An aspartate sits in a loop beside a patch of mostly hydrophobic strands on the target, a bacterial polyketide cyclase, giving a binder both a charge and an oily surface to meet. All the structures and binding outcomes described here come from computation, not from experiment.

Target sequence: MPRKNPVTPEDSQPRSIVEAYHRAWTGGDVETAMAFVADDVSCRAPGVDLHGKSEYEQFIGGFAPRLTGLVDIASFADGNRVALFYCPQTAVADAAPVAECFTVEGGKIVDSVLIFDRLSFAPPADKA

The starting design is a 64-residue minibinder: SRRASAIRILREALANGLPLAGIFYVRIFFPDPPDDDDSPEAREIRRLLRRLEREARRQRRARQ

Computed backbone of the complex, before any changes:
């Protein structure tokens, strides 16, 4: 019986690509995660504007070692756009919620926007 | 405050053209203001949610 194999760029669902990316970097494997990211990716986050895969990798690679836990809440897909809602846990931020919104083209993440409250990640003495 | 945080999130979502992300973020992580709460923050949250909902409809109708 022939096995169907949907692994081509056109057959890959944007949600599946984003979920594989998310699993890889939150599990500590940033190198594997970057395989899902386009060379010319753009990323915006509060106070951050990144261009290109190298800057993107440095951003994620700087954050990933700080994770002490993770709560995945929801994922949504609409065509080539995917949103993840999750709470990364660090020494400073327990249950600090994040929305991470992706655009996928050609089987790769070409754009991402992070939405979160910067004050959730500030040291306690700086919270107003 | 939690309401100030919600307002910052909703404004960020609107500025980025991501209305559903803002709506879902607030619905998942923040309690809704009571209907009779007239505080400026409760009014602003409702105003921003209405703007985001209108933008979500516009984007959905524009989608091919």
């Amino acid at each position: 019986m022939p096995r169907k194999n949907p692994v081509t760029p056109e057959d890959s669902q944007p949600r599946s690509i984003v979920e594989a990316y998310h699993r890889a970097w939150t599990g500590g494997d940033v190198e594997t995660a970057m395989a899902f990211v386009a060379d010319d990716v753009s990323c915006r986050a509060p106070g951050v504007d990144l261009h290109g895969k190298s800057e993107y990798e440095q951003f994620i690679g700087g954050f990933a070692p700080r994770l002490t836990g993770l709560v995945d809440i929801a994922s949504f897909a609409d065509g080539n756009r995917v949103a993840l809602f999750y709470c990364p846990q660090t020494a400073v931020a327990d249950a600090a919620p994040v929305a991470e919104c992706f655009t996928v083209e050609g089987g790769k993440i070409v754009d991402s926007v992070l939405i979160f409250d910067r004050l959730s990640f500030a040291p306690p003495a700086d919270k107003a | 405050s939690r309401r100030a945080s919600a307002i910052r999130i909703l404004r960020e979502a609107l500025a980025n053209g991501l209305p559903l992300a803002g709506i879902f973020y607030v619905r998942i992580f923040f309690p809704d203001p009571p209907d009779d709460d007239d505080s400026p923050e409760a009014r602003e949250i409702r105003r921003l949610l209405r703007r985001l909902e209108r933008e979500a409809r516009r984007q959905r109708r524009a989608r091919q």

On the binder's first helix, S5 hydrogen-bonds to that aspartate, target D117, and R8 forms a salt bridge with it. Binder I9 lies against target I115, F116 and D117, while binder N16 hydrogen-bonds to target R44. The binder's loop residue L18 and its second-helix residues F24, Y25, I28 and F29 cover hydrophobic surface, and R63 on its third helix pairs with target D78. Each round makes substitutions in the best design so far and is compared with it.

## Round 1: F24R

Variant F24R shows a loss in predicted affinity. The phenylalanine rests against target F76 and F85, and with arginine the binder cannot be placed reliably. A charge is probably unwelcome on this aromatic surface.

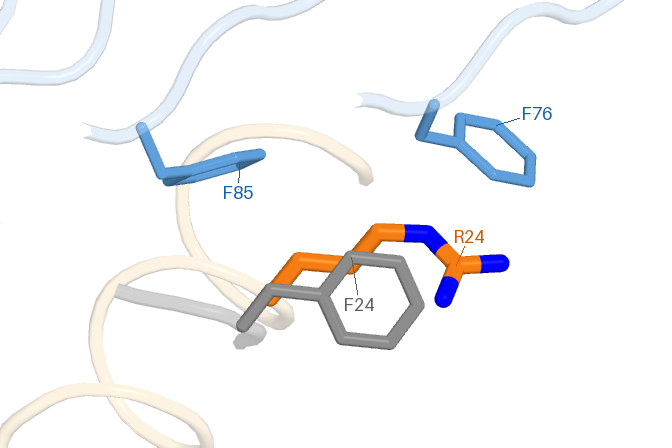
F24R near target F76 and F85, with the old side chain gray, the new one orange and target residues blue. Only one of the repeated predictions is pictured each time, with dashes for its possible hydrogen bonds; the discussion ignores those that don't recur across predictions.

## Round 2: L18V

L18V improves predicted binding and is carried forward. Valine touches target C101, V113 and I115, just as leucine does, although binder N16 loses a hydrogen bond to target R44. The shorter side chain may let the loop settle more comfortably against the strands.

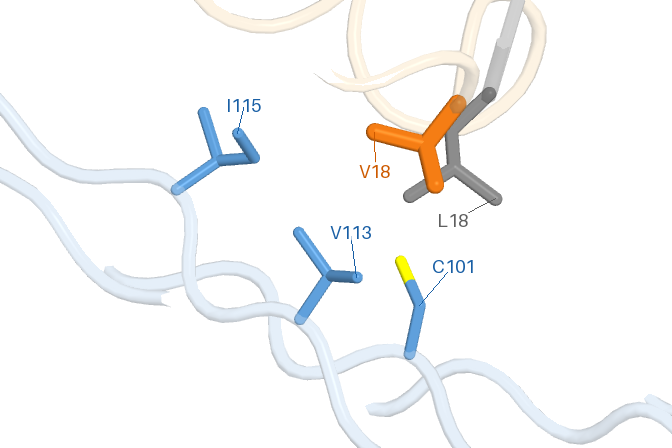
L18V beside target C101, V113 and I115.

## Round 3: I9R

I9R is predicted to be strongly unfavorable. Isoleucine sits against target I115, F116 and D117, whereas the arginine variant has no dependable binding geometry. Despite the nearby aspartate, this position seems to need a compact hydrophobic group.

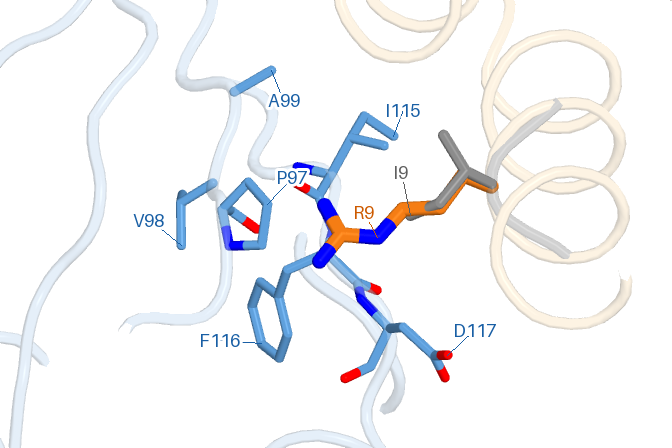
I9R laid onto the earlier design's pose, near target I115, F116 and D117.

## Round 4: F29W

Against the best design so far, the modelled binding of F29W is much worse. Both rings meet target I73, C87 and P97, and binder N16 even regains its hydrogen bond to target R44. The contacts do not explain the loss, though the indole may be too bulky.

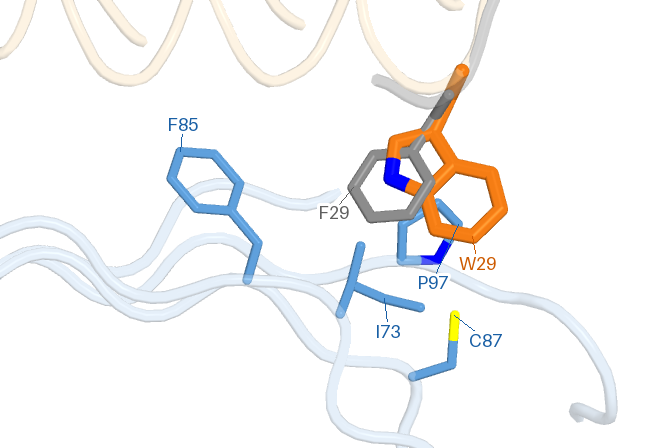
F29W with target I73, F85, C87 and P97.

## Round 5: F29D

Variant F29D brings a large loss in predicted affinity. The ring that covers target I73, C87 and P97 is gone, and no convincing complex emerges. Burying a carboxylate here would likely mean shedding water with no polar partner in return.

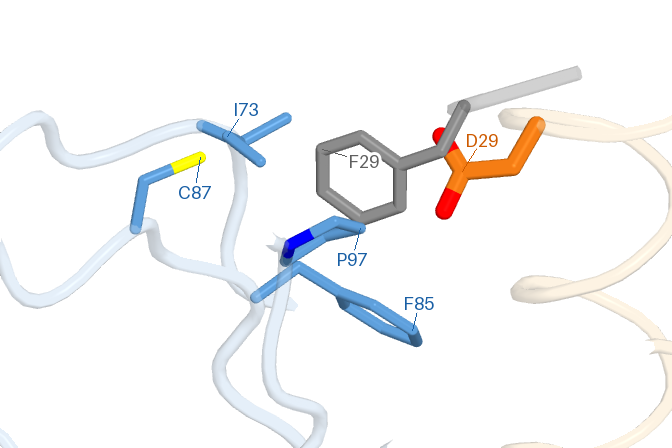
F29D with target I73, F85, C87 and P97.

## Round 6: E12H

E12H does essentially nothing to predicted binding and is not kept. Glutamate only grazes target I115, while histidine leans on target P46 and I115 and hydrogen-bonds to the backbone of target L114. Added contacts need not add up to a gain.

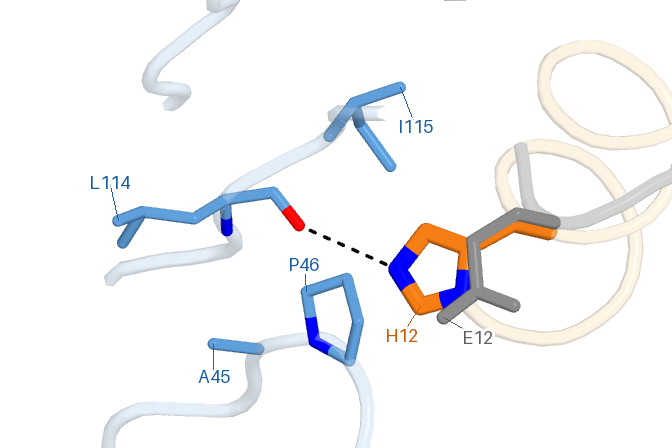
E12H near target P46, L114 and I115.

## Round 7: V18I

V18I is computed to be unfavorable. Isoleucine retains the contacts with target C101, V113 and I115, and binder Y25 picks up target A99. Since leucine and isoleucine both trail valine, small size probably matters more here than branching.

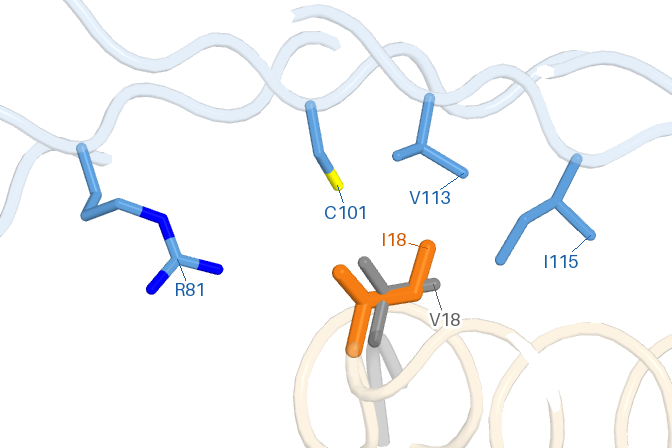
V18I beside target C101, V113 and I115.

## Round 8: I28F

The I28F variant is expected to bind much worse than the best design so far. Isoleucine touches target F85, but phenylalanine finds no lasting partner, and binder F29 loses target C87. Binder E12 and R63 gain contacts with target P46 and R81, respectively, which suggests that the ring shifts the binder.

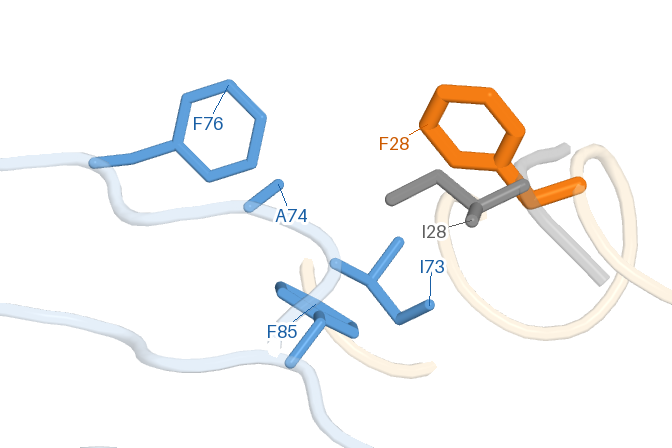
I28F near target I73, A74, F76 and F85.

## Round 9: I9M/E12A

Variant I9M/E12A shows a large drop in computed affinity. Methionine keeps isoleucine's partners, target I115, F116 and D117, and alanine brushes target I115 as lightly as glutamate does. The contacts offer no explanation, and neither substitution can be blamed alone.

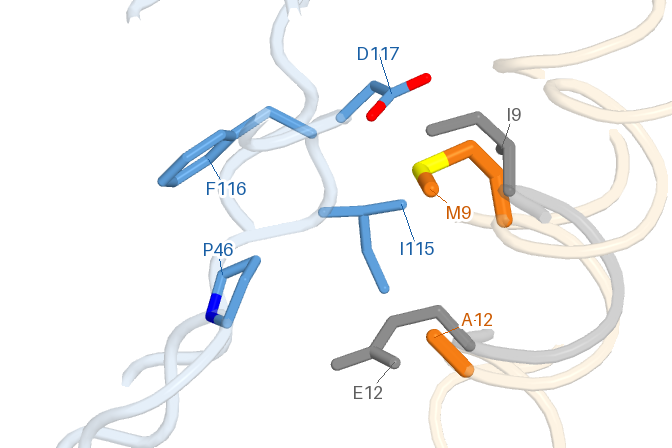
I9M/E12A with target P46, I115, F116 and D117.

## Round 10: S5L

S5L sharply reduces predicted binding. Serine hydrogen-bonds to target D117, whereas leucine merely rests against it, and binder I9 loses its own contact with that aspartate. Covering a carboxylate while removing its hydrogen-bond donor is probably costly.

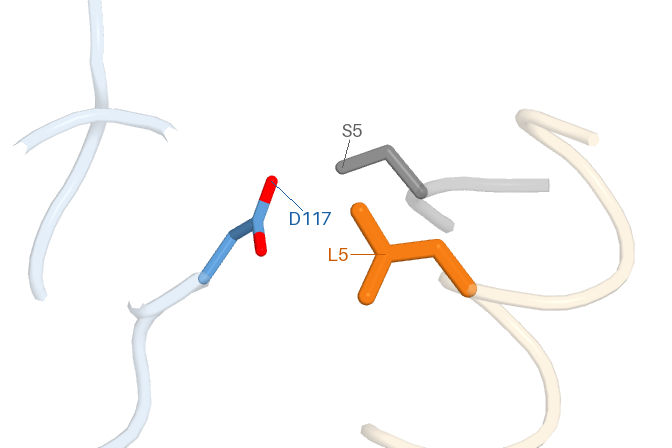
S5L next to target D117.

## Round 11: N16Q

N16Q is predicted to be favorable and joins L18V in the best design so far. At this stage asparagine touches target V113 and makes a backbone hydrogen bond with target R44. Glutamine hydrogen-bonds to that arginine and lies along target R44, V113 and I115. Its extra methylene seems to provide useful reach.

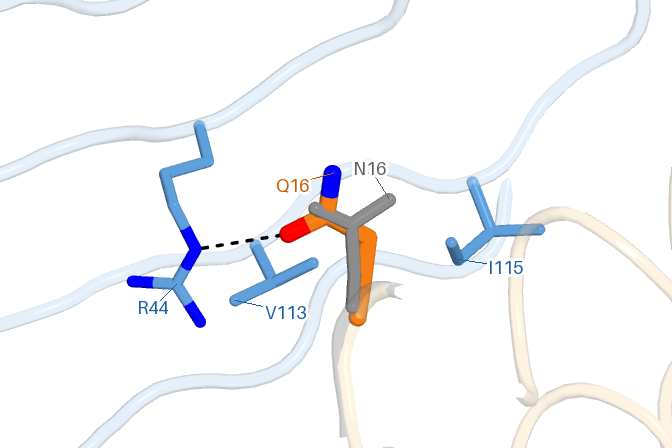
N16Q with target R44, V113 and I115.

## Round 12: Y25F/I28F

The modelled binding of Y25F/I28F is worse. Without its hydroxyl, binder position 25 loses the hydrogen bond to the backbone of target P97. Both new rings spread over more surface, with binder F28 reaching target A74 and F76, but binder I9 loses target I115 and F116. Either substitution could contribute to the decline.

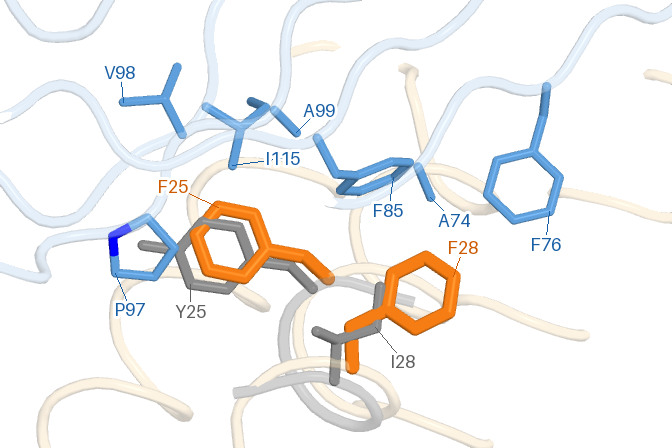
Y25F/I28F among target A74, F76, F85, P97 and I115.

## Round 13: E12Q/F24I

Variant E12Q/F24I gains predicted affinity, and both substitutions are carried forward. Glutamine keeps the contact that glutamate now makes with target I115 and adds a hydrogen bond to the backbone of target F116. Isoleucine meets target F76 and F85, where phenylalanine by now meets only F85. Both changes plausibly help, but their effects cannot be separated.

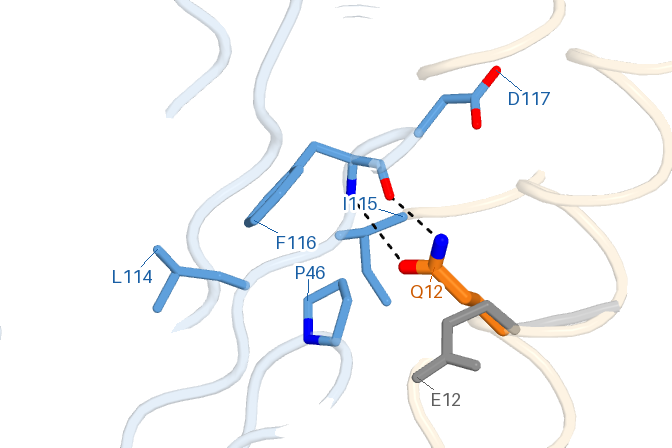
E12Q near target P46, I115 and F116.

## Round 14: I9F/I28V

I9F/I28V is computed to be highly unfavorable. Binder position 9 keeps target I115 and F116 but loses D117, and valine hardly reaches target I73, the current partner of binder I28. Binder Y25 loses its hydrogen bond and its contact with target V98, while binder F29 loses target C87. Together, the substitutions appear to unseat the second helix.

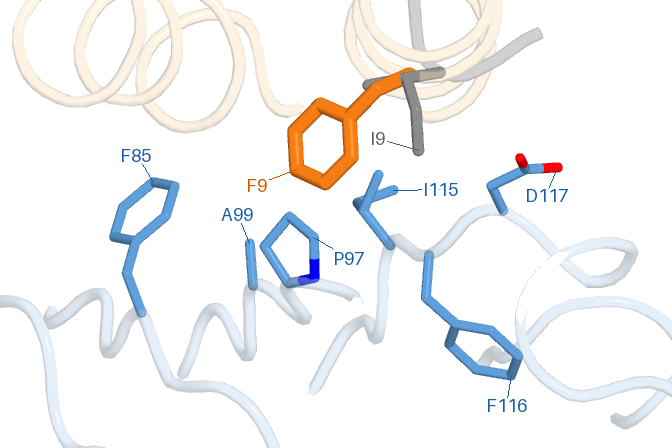
I9F near target P97, I115, F116 and D117.

## Round 15: A21G

A21G is expected to bind far worse than the best design so far. Alanine only skims target F85 and C101, yet the glycine variant has no trustworthy placement. Such light contacts explain little, but glycine's flexibility may destabilize the second helix.

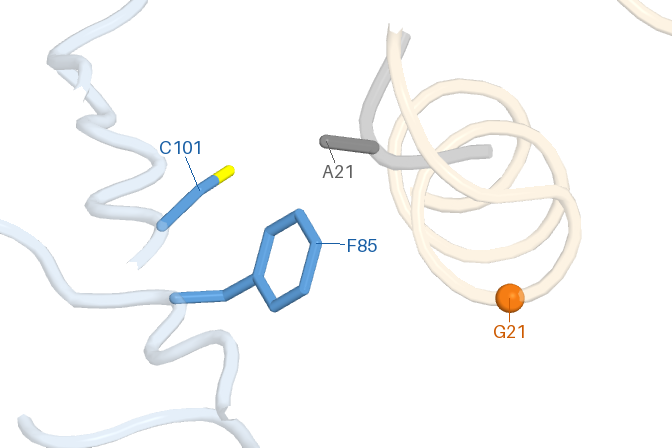
A21G laid onto the earlier design's pose, beside target F85 and C101.

## Round 16: I24Y

Variant I24Y suffers a large loss in predicted affinity. Tyrosine still meets target F76 and F85, but binder F29 loses target C87. Since earlier designs accommodate phenylalanine here, the hydroxyl may be part of the problem, along with the added bulk.

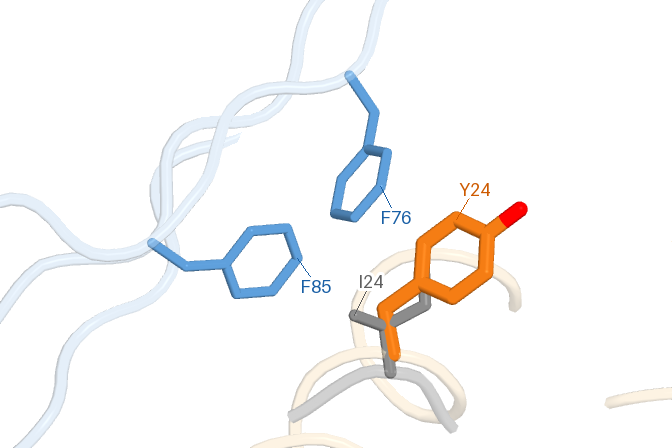
I24Y beside target F76 and F85.

## Round 17: I9A/Y25N

I9A/Y25N greatly reduces predicted binding and leaves the binder's position uncertain. Alanine trims the side chain facing target I115, F116 and D117, and asparagine replaces the ring lying on target P97, V98 and I115. Lost hydrophobic surface is a likely cause, though each substitution's share is unknown.

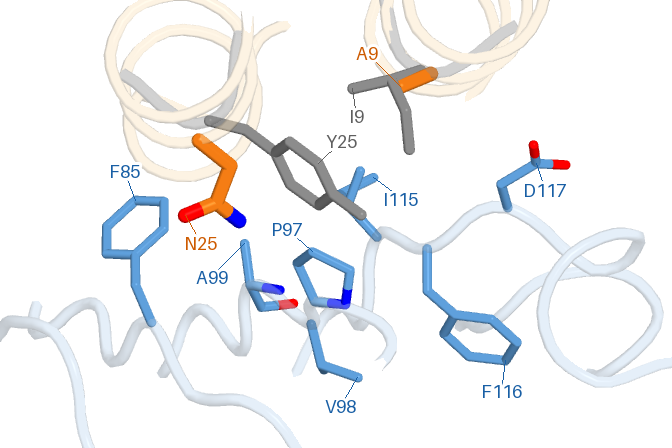
I9A/Y25N laid onto the earlier design's pose, with target P97, V98, I115, F116 and D117.

## Round 18: Q12L/Y25E

Q12L/Y25E is predicted to be very unfavorable, and it yields no well-defined complex. The glutamine and tyrosine hydrogen-bond to the target backbone at F116 and P97, respectively. Leucine's side chain cannot make such a bond, and glutamate brings a charge to nonpolar surface, so either could be responsible.

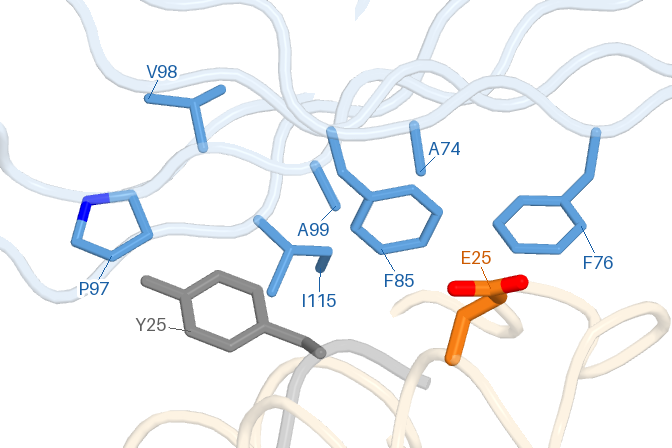
Y25E laid onto the earlier design's pose, near target F85, P97, V98 and I115.

## Round 19: Y25G

The computed binding of Y25G is much worse. Tyrosine's hydrogen bond and its contacts with target P97, V98 and I115 give way to a faint touch on target F85. An added contact between binder R8 and target D117 does not compensate. The tyrosine appears important in its own right, although glycine may also loosen the helix.

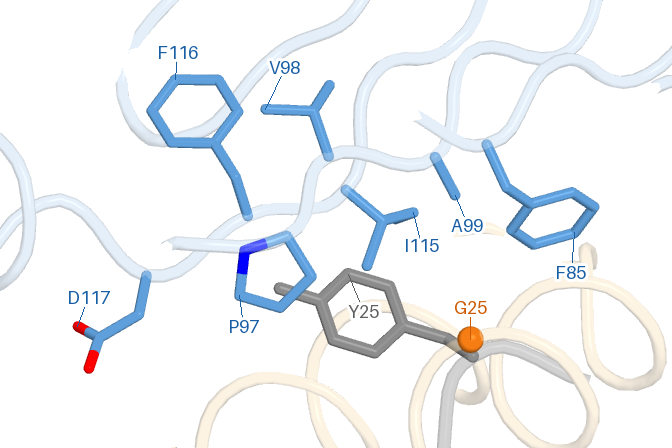
Y25G with target F85, P97, V98 and I115.

## What this target wants

The best design overall carries E12Q/N16Q/L18V/F24I and is predicted to bind far better than the start, with a confidently modelled interface.

Final sequence: SRRASAIRILRQALAQGVPLAGIIYVRIFFPDPPDDDDSPEAREIRRLLRRLEREARRQRRARQ

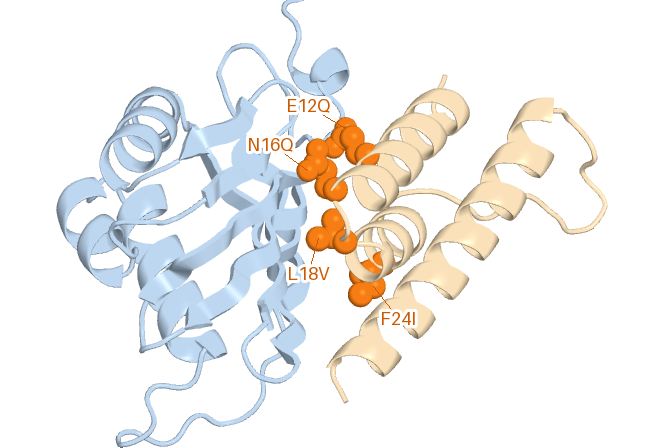
The whole final complex, with the target pale blue, the binder pale orange and the side chains that differ from the start as orange spheres.

The predictions favor a closely fitted hydrophobic center. On the binder, that means isoleucine at 9 against target I115 and F116, a small valine at 18 against target C101, V113 and I115, and isoleucine at 24 against target F76 and F85. Binder I28 and F29 cover target I73, with the phenylalanine extending to target C87 and P97. Binder Y25 supplies both a ring and a hydrogen bond at target P97, and alanine is preferred to glycine at binder position 21.

Around this center, the predictions favor polar side chains with specific partners. Binder S5 and R8 engage target D117, binder Q16 reaches target R44, and binder R63 pairs with target D78, though it also lies near the like charge of target R81. Binder Q12 bonds to the backbone of target F116, with a benefit seen only together with F24I.

The models argue against charges on the hydrophobic patch, glycine in the second helix, and leucine in place of the serine beside target D117. They also disfavor larger side chains at binder positions 9, 18, 24, 28 and 29, where fit seems to matter more than added surface.